Target: Thiamine S protein from Desulfovibrionaceae

Target sequence: MSQSVAVTVRALATLARHAPPDGRLVLPAGATAGDAAALLGLDWAAIGTVLVDGRPADQNTRLGPGDTVSFVPPITGG

Starting antibody Fv, numbered sequentially along each chain: VH: EVHLQQSGPELVKPGASVKMSCKTSGYDLDFFVIHWMKQSHGKSLEWIGGIIFEFGLTTYNQKFKVRATLTVGRSSSTAYMDLRSLTSEDSAVYYCVRTDQTDETSDSVWGAGTTVTVSS VL: DIVLTQSPGSLTVSLGQRATISCRASESLLHFGLNELHWYQQKPGQSPKLLIYRASNLSFGIPARFNGSGSGTDFALTINPVEADDVATYFCQQEKSVPITFGGGTKLEIK

Here is the predicted structure of the unmutated complex.
């Protein structure tokens, strides 16, 4: 039995076309930032930094209800 | 249109520190990067590092990491570089550069430069 | 670090002629299908100005006589016809990976 978590997604600059139209993404409970990226069609290699509620995170960081996930492109490789 | 205003020239002695500023104005995006570049007289450019303005997230050229610190003051729309333990080899023009990118375009706006002269 | 080797170091041409400047990278600059190689013009006493981004795209306001070409490791900037206003130093710059690096520059002079 899985439950869902709803998060807010920001995908910045060169990543912006991957963001959901309303900024919302619904994920299975236990989903990670890496899972969110995959659902949005973001290649993890194209992401420089991920933030969860303003804190540095990685692809294995679990997401909770109401989290804001920001996908930030690298300073290089636009 | 984006404009970068850099702080004025610095004349300092060896061993000193300098903190220079780069105020950005004009079109405001939520995301942009401020890079810092060094150019010694008659030479090419060296990248010192970059800072993602909204988050204060930095990436440094390893060559400069020990002596350079990049910061931002978001309320003043200003990026800063603190360069420490200066020698005569640090005499150069230092540029700030704002980059705004999409997957379709890349643009850069350069400041006029801050001249640093290190003399004994 | 990605090394960019420009040639020639200096170039003297007559007005109205073609100038070609080469930039060779120590590894491919393709990044997600885009060549992350840029060209800059720097006139004496001025900051650099972007001419060409991502190998072949003309920056806003740059005349069409500037042309960028190449892919992977081998790139060229062509100026045709050369005008007096083109007296400057030209740099290639890669943005594929940190540290961002520049070529050594090519000085263009008019005879």
């Amino acid at each position: 039995m899985s439950q869902s978590v709803a998060v807010t997604v920001r995908a910045l600059a060169t990543l912006a076309r991957h963001a959901p139209p309303d900024g919302r993404l619904v994920l299975p409970a236990g989903a990670t930032a890496g899972d969110a990226a995959a659902l949005l069609g973001l290649d993890w290699a194209a992401i420089g930094t991920v933030l969860v509620d303003g804190r540095p995170a990685d692809q294995n960081t679990r997401l909770g209800p109401g989290d804001t996930v920001s996908f930030v492109p690298p300073i290089t490789g636009g | 249109e984006v404009h970068l205003q850099q702080s004025g020239p610095e004349l300092v002695k060896p061993g000193a520190s300098v903190k220079m500023s780069c105020k950005t104005s004009g079109y405001d995006l939520d995301f942009f990067v401020i890079h810092w570049m060094k150019q010694s007289h008659g030479k090419s450019l060296e990248w010192i590092g970059g800072i993602i303005f909204e988050f204060g997230l930095t990436t440094y050229n390893q060559k400069f990491k020990v002596r350079a610190t990049l910061t931002v003051g978001r309320s003043s729309s200003t990026a800063y570089m603190d360069l420490r333990s200066l020698t005569s080899e640090d005499s150069a023009v230092y540029y700030c550069v704002r980059t705004d990118q999409t997957d379709e375009t890349s643009d850069s706006v350069w400041g006029a430069g801050t001249t640093v002269t290190v003399s004994s | 670090d990605i090394v960019l080797t420009q040639s020639p170091g200096s170039l003297t041409v007559s007005l109205g002629q073609r100038a070609t400047i080469s930039c060779r990278a120590s590894e491919s600059l393709l990044h997600f299908g885009l060549n992350e190689l840029h060209w800059y013009q720097q006139k004496p006493g001025q900051s650099p100005k972007l001419l060409i981004y991502r190998a072949s795209n003309l920056s806003f306001g740059i005349p069409a006589r500037f042309n960028g070409s190449g892919s992977g490791t081998d790139f060229a900037l062509t100026i045709n016809p050369v005008e007096a206003d083109d007296v400057a130093t030209y740099f290639c710059q890669q943005e594929k990976s940190v540290p961002i690096t520049f070529g050594g520059g090519t000085k263009l002079e008019i005879k």

All structures here are modeled, and every effect on binding is a prediction rather than a measurement.

## Mutant 1

VH F31Y + VL H31K + VL E36Q + VL V98I leaves predicted affinity about level with the starting design, which remains the baseline. VH Y31 covers target L12, A13, V72 and P73 as phenylalanine did. VL K31 trades packing on target G77 for hydrogen bonds to T76 and the G77 backbone, while VL positions 36 and 98 stay peripheral. New hydrogen bonds do not guarantee a net gain.

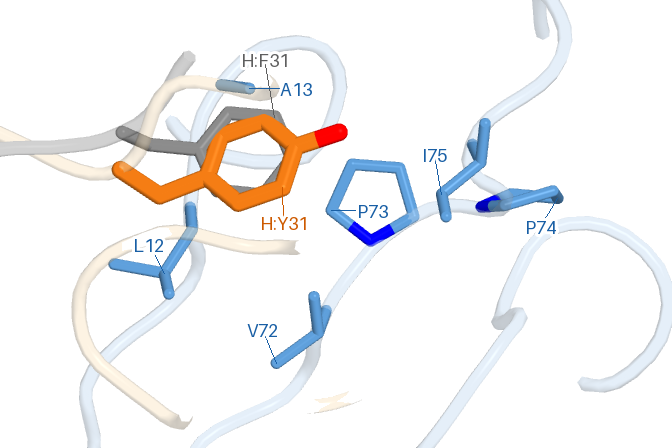
VH F31Y beside target L12, A13, V72 and P73, with the old side chain gray, the new one orange and target residues blue. The close-ups each come from a single predicted structure, whose polar contacts are dashed; the text goes by what most predictions agree on, which may be fewer bonds.

## Mutant 2

With VH G50L + VH I52E + VH T59Y + VL R54T, predicted affinity falls sharply. In the baseline, VH I52 rests against target I75, with VH G50 and T59 close by. The mutant has no reliable pose, but charge and extra bulk around a hydrophobic side chain are plausible causes.

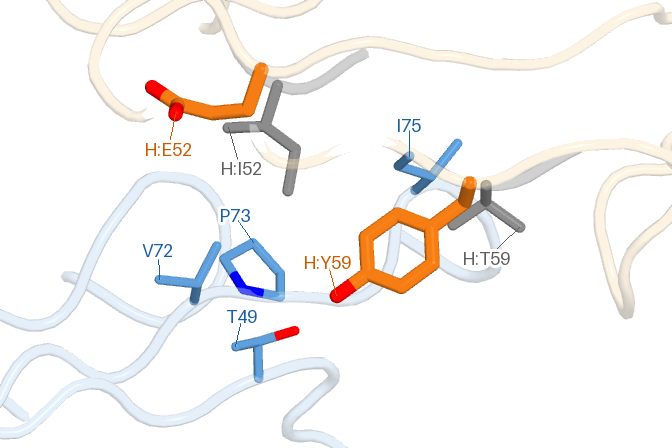
VH T59Y + VH I52E overlaid on the baseline pose, near target T49, V72, P73 and I75.

## Mutant 3

Predicted affinity falls steeply for VH Q101N + VH D103N + VL K96L + VL I100G. The complex cannot be placed with confidence. Neutralizing VH D103 would remove its salt bridge to target R17, and glycine at VL 100 deletes a side chain that lies against target T76.

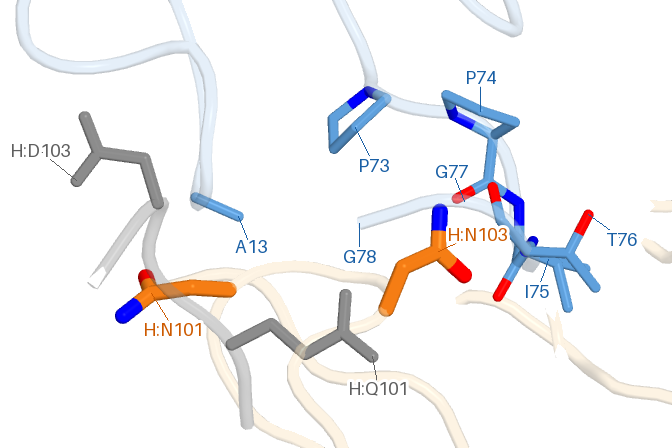
VH Q101N + VH D103N on the baseline pose, with target A13 and P73 through G78.

## Mutant 4

VL K96R alone makes predicted affinity fall. This CDR-L3 lysine only grazes target T76 and G77, and the arginine mutant's pose is uncertain. Charge is preserved, and the contacts do not explain the loss.

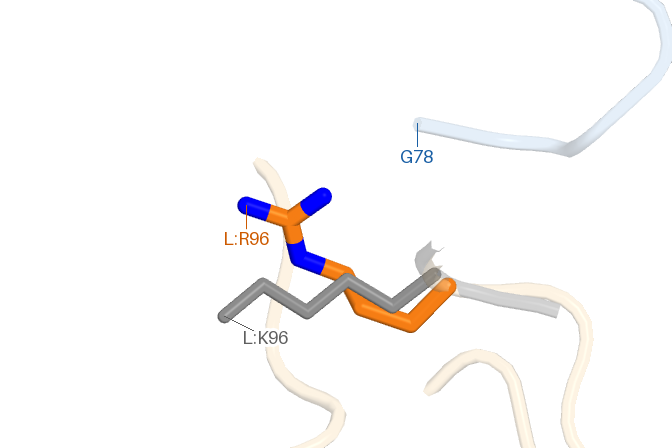
VL K96R near target G78.

## Mutant 5

For VH F31H + VH L57K + VH D103N + VL R54G, predicted affinity falls a long way. No dependable pose emerges. Polar replacements probably suit neither the hydrophobic patch under VH F31 nor target T49 and L51 under VH L57, and the salt bridge to target R17 would again be lost.

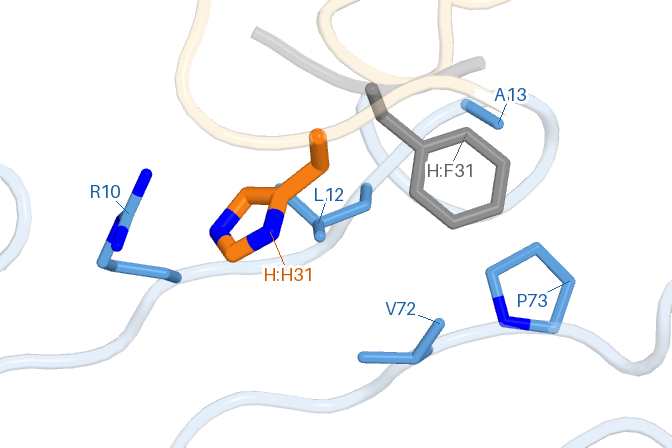
VH F31H with target R10, L12, A13, V72 and P73.

## Mutant 6

VH T102G + VL F32I + VL R54S + VL K96N brings a large fall in predicted affinity. Of the original residues, only VL F32 makes substantial contact, against helical target A45 and A46. Losing its ring may matter, though the mutant's placement is unresolved and no substitution is isolated.

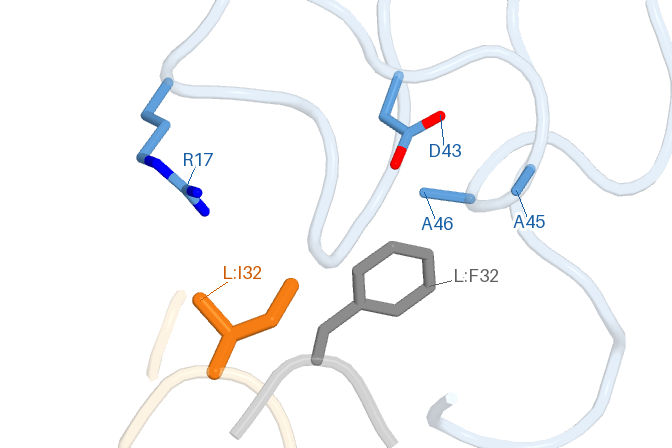
VL F32I with target R17, D43, A45 and A46.

## Mutant 7

Predicted affinity holds about steady with VL S97G. Either residue merely brushes target T76, so the hydroxyl seems dispensable. VH T59 gains packing on target I75 without evident benefit, and the baseline stays.

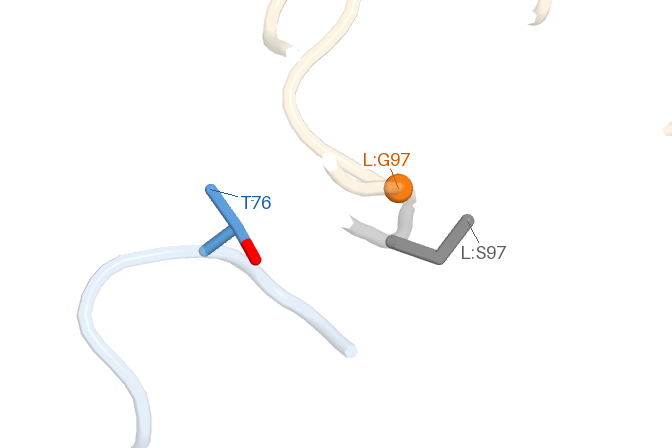
VL S97G beside target T76.

## Mutant 8

With VH D103E, predicted affinity rises. This CDR-H3 residue keeps its salt bridge to target R17 and now also packs against it, probably because the extra methylene adds reach and contact surface. VH T59 also settles onto target I75, though that brought no gain in mutant 7. VH D103E enters the baseline.

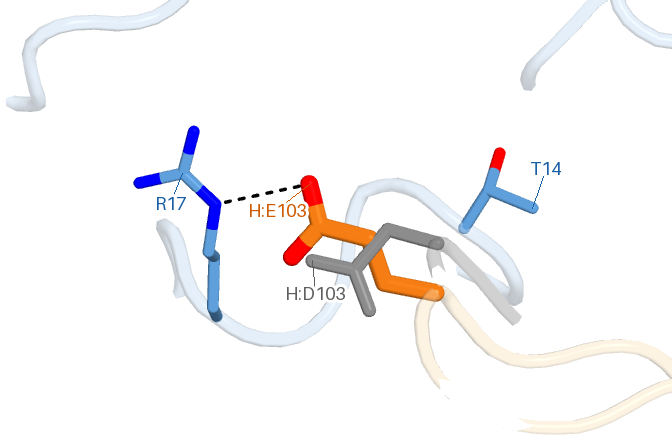
VH D103E with target T14 and R17.

## Mutant 9

Predicted affinity falls heavily with VH I51V + VH T58S + VL F32T + VL I100W. The small VL T32 loses contact with target A45 and A46. VL W100 only skims target I75 and T76, where isoleucine sat snugly on T76, and VH T59 loses its packing on target I75. Together these losses likely explain the result; a bigger side chain need not pack better.

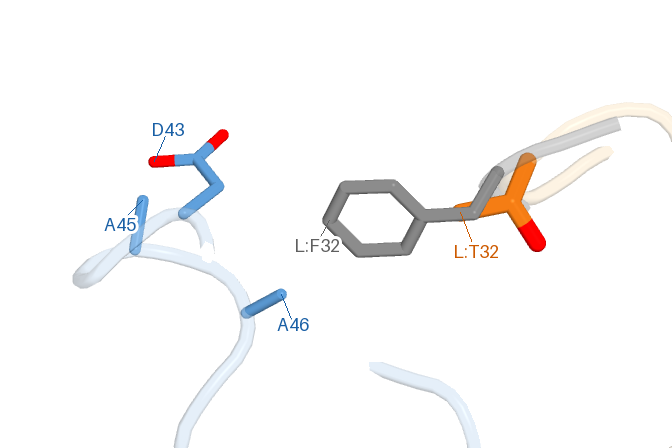
VL F32T with target D43, A45 and A46.

## Mutant 10

Under VH E54Q + VH T58F + VH T59V + VL V98H, predicted affinity falls sharply. Without a trustworthy pose, the cause is inferred: glutamine cannot keep the salt bridge from VH E54 to target R10. The packing of VH T59 on target I75 and VL V98 on target T76 may also suffer.

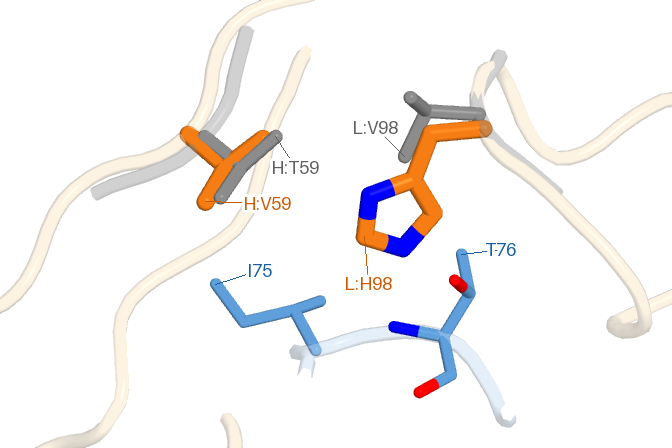
VL V98H + VH T59V on the baseline pose, beside target I75 and T76.

## Mutant 11

VH D30E + VH F31G + VH G50D + VL K96L produces a steep fall in predicted affinity. The binding geometry is uncertain. Glycine removes the CDR-H1 ring covering target L12, A13, V72 and P73, while VH D50 would put a charge near target I75; both are probably costly.

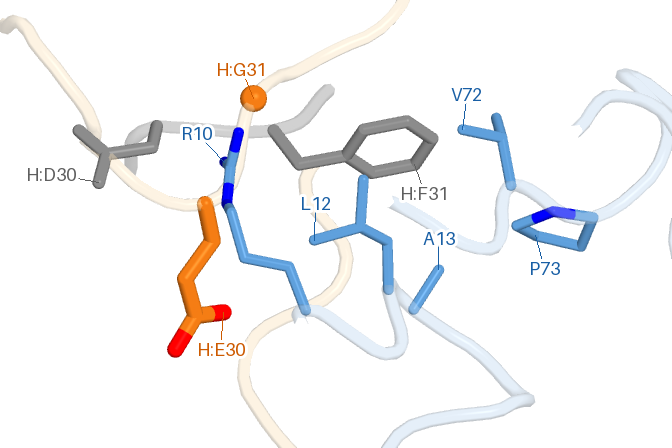
VH F31G + VH D30E on the baseline pose, with target R10, L12, A13, V72 and P73.

## Mutant 12

Predicted affinity rises for VH F31Y + VH L57I + VL F32Y + VL V98D. VL Y32 gives up target A45 but stays on A46 and adds a hydrogen bond to D43, a natural partner for a hydroxyl. VL D98 replaces packing with a backbone hydrogen bond to target T76. Elsewhere, framework VH W47 meets target T76, and VL K96 gains a backbone-to-backbone hydrogen bond with target G77.

These additions apparently outweigh lost packing: VH Y31 drops target P73 while keeping L12, A13 and V72, and VH I57 drops target L51 while keeping T49. No single substitution can take the credit, and all four join the baseline.

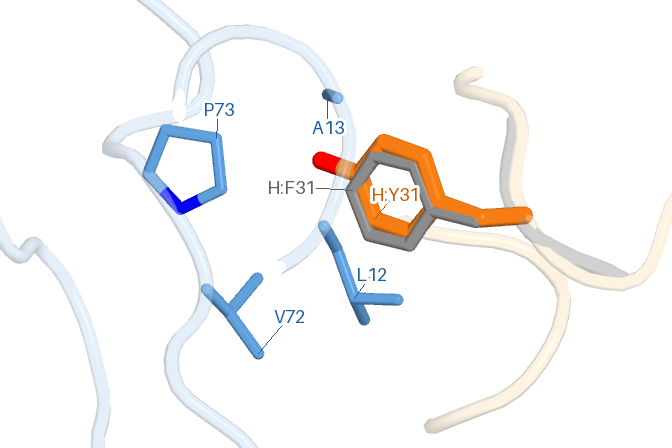
VH F31Y with target L12, A13, V72 and P73.

## Mutant 13

With VH D30G + VH H35F + VH T102P + VL Y32W, predicted affinity falls far below the baseline. No convincing pose is found. Tryptophan lacks the hydroxyl that VL Y32 offers target D43, and proline could reshape CDR-H3, although the replaced VH residues make only light contact.

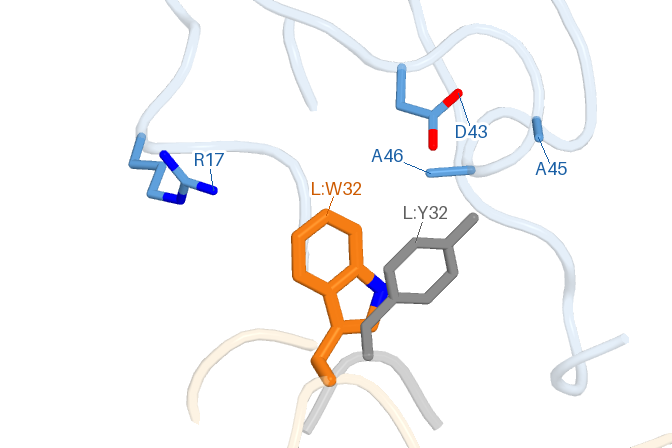
VL Y32W on the baseline pose, with target R17, D43, A45 and A46.

## Mutant 14

VH Q101E leaves predicted affinity essentially unchanged. Both residues sit at the fringe of target A13 and T14, which offer no complementary charge. The baseline is kept.

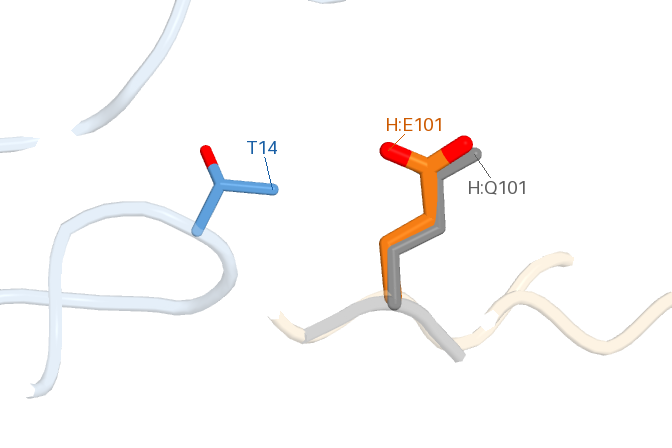
VH Q101E beside target T14.

## Mutant 15

A large fall in predicted affinity follows VH G50S + VH F55W + VH T59V + VL K96N. In the baseline, VH F55 fits against target L12, L51 and V72, where tryptophan may be too bulky. VH T59 on target I75 and the backbone bonds from VL K96 to target G77 and G78 could also be disturbed, but the pose is too uncertain to tell.

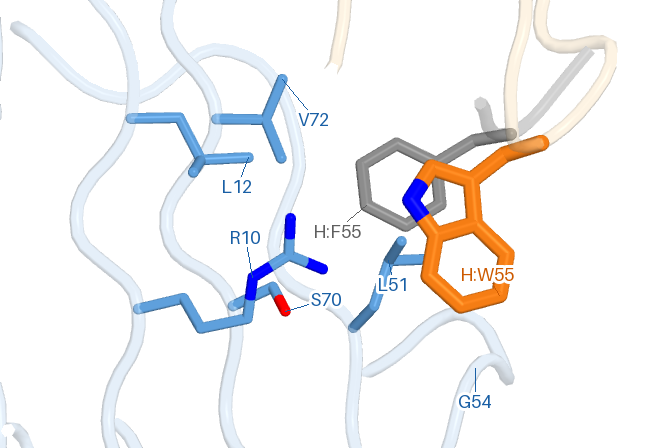
VH F55W on the baseline pose, near target L12, L51 and V72.

## Mutant 16

For VH F53P + VH Q101E + VH S106L + VL S97G, predicted affinity rises. VH E101 now lies against target T14, while VL D98 loses its backbone hydrogen bond to target T76. VH positions 53 and 106 make no sustained target contact before or after. Since VH Q101E and VL S97G were each neutral alone, an effect on loop shape or a combined effect is possible, but the contacts do not settle it. All four carry into the baseline.

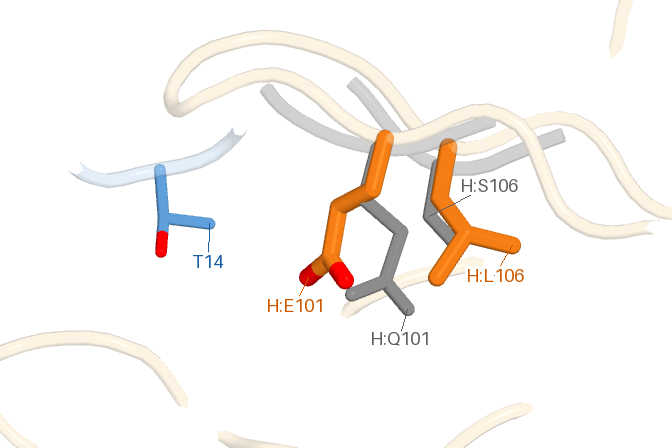
VH Q101E + VH S106L with target T14.

## Mutant 17

Predicted affinity falls sharply with VH E54D. The CDR-H2 glutamate forms a salt bridge with target R10, whereas aspartate makes no lasting target contact. The charge is the same, so a side chain shorter by one methylene probably cannot reach.

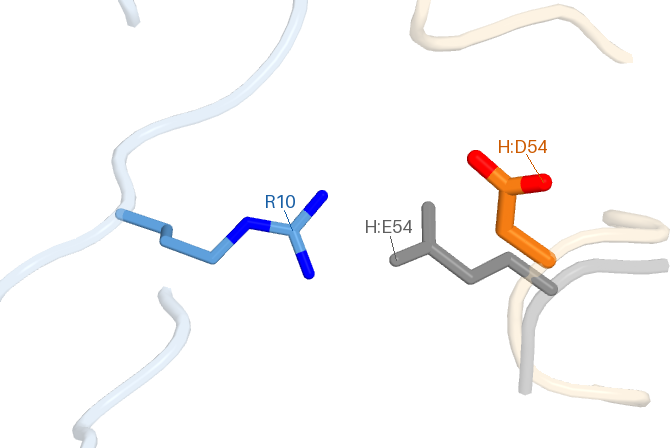
VH E54D beside target R10.

## Final design

Mutant 16 is the best design overall, with a confidently modeled interface and predicted affinity far above the start. It carries F31Y + F53P + L57I + Q101E + D103E + S106L in VH and F32Y + S97G + V98D in VL.

Final sequence: VH: EVHLQQSGPELVKPGASVKMSCKTSGYDLDYFVIHWMKQSHGKSLEWIGGIIPEFGITTYNQKFKVRATLTVGRSSSTAYMDLRSLTSEDSAVYYCVRTDETEETLDSVWGAGTTVTVSS VL: DIVLTQSPGSLTVSLGQRATISCRASESLLHYGLNELHWYQQKPGQSPKLLIYRASNLSFGIPARFNGSGSGTDFALTINPVEADDVATYFCQQEKGDPITFGGGTKLEIK

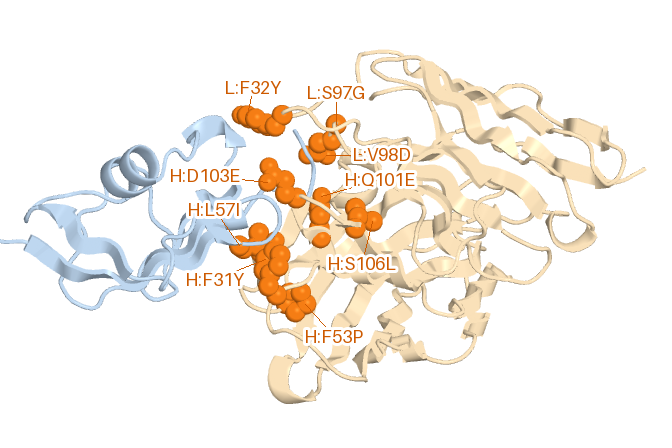
The final complex, with the target pale blue, the binder pale orange and side chains that differ from the start as orange spheres.

## What this target wants

The predictions most clearly favor glutamate at VH 54 and VH 103, facing target R10 and R17. Single substitutions put it ahead of aspartate at both, so length appears to matter alongside charge.

They also favor phenylalanine or tyrosine at VH 31 and phenylalanine at VH 55 over target L12 and V72, with VH I57 on target T49 and VH E101 on target T14. Target I75 is best surrounded by uncharged, moderately sized residues: VH V33, I52 and T59. At VL 32, tyrosine supplies both a ring for target A46 and a hydroxyl for target D43.

Along the target's tail, VH W47, VL D98 and VL I100 pack against T76. VL H31 and the backbone of VL E95 and K96 hydrogen-bond to the target's terminal glycines. Lysine is the favored choice at VL 96, where every mutant that replaces it fares worse.

The predictions argue against shortening or neutralizing the salt-bridging glutamates, removing the interface rings, putting charge beside target I75, or introducing tryptophan at VH 55, VL 32 or VL 100. Apart from glutamate length, these cautions come from combined substitutions and are less certain.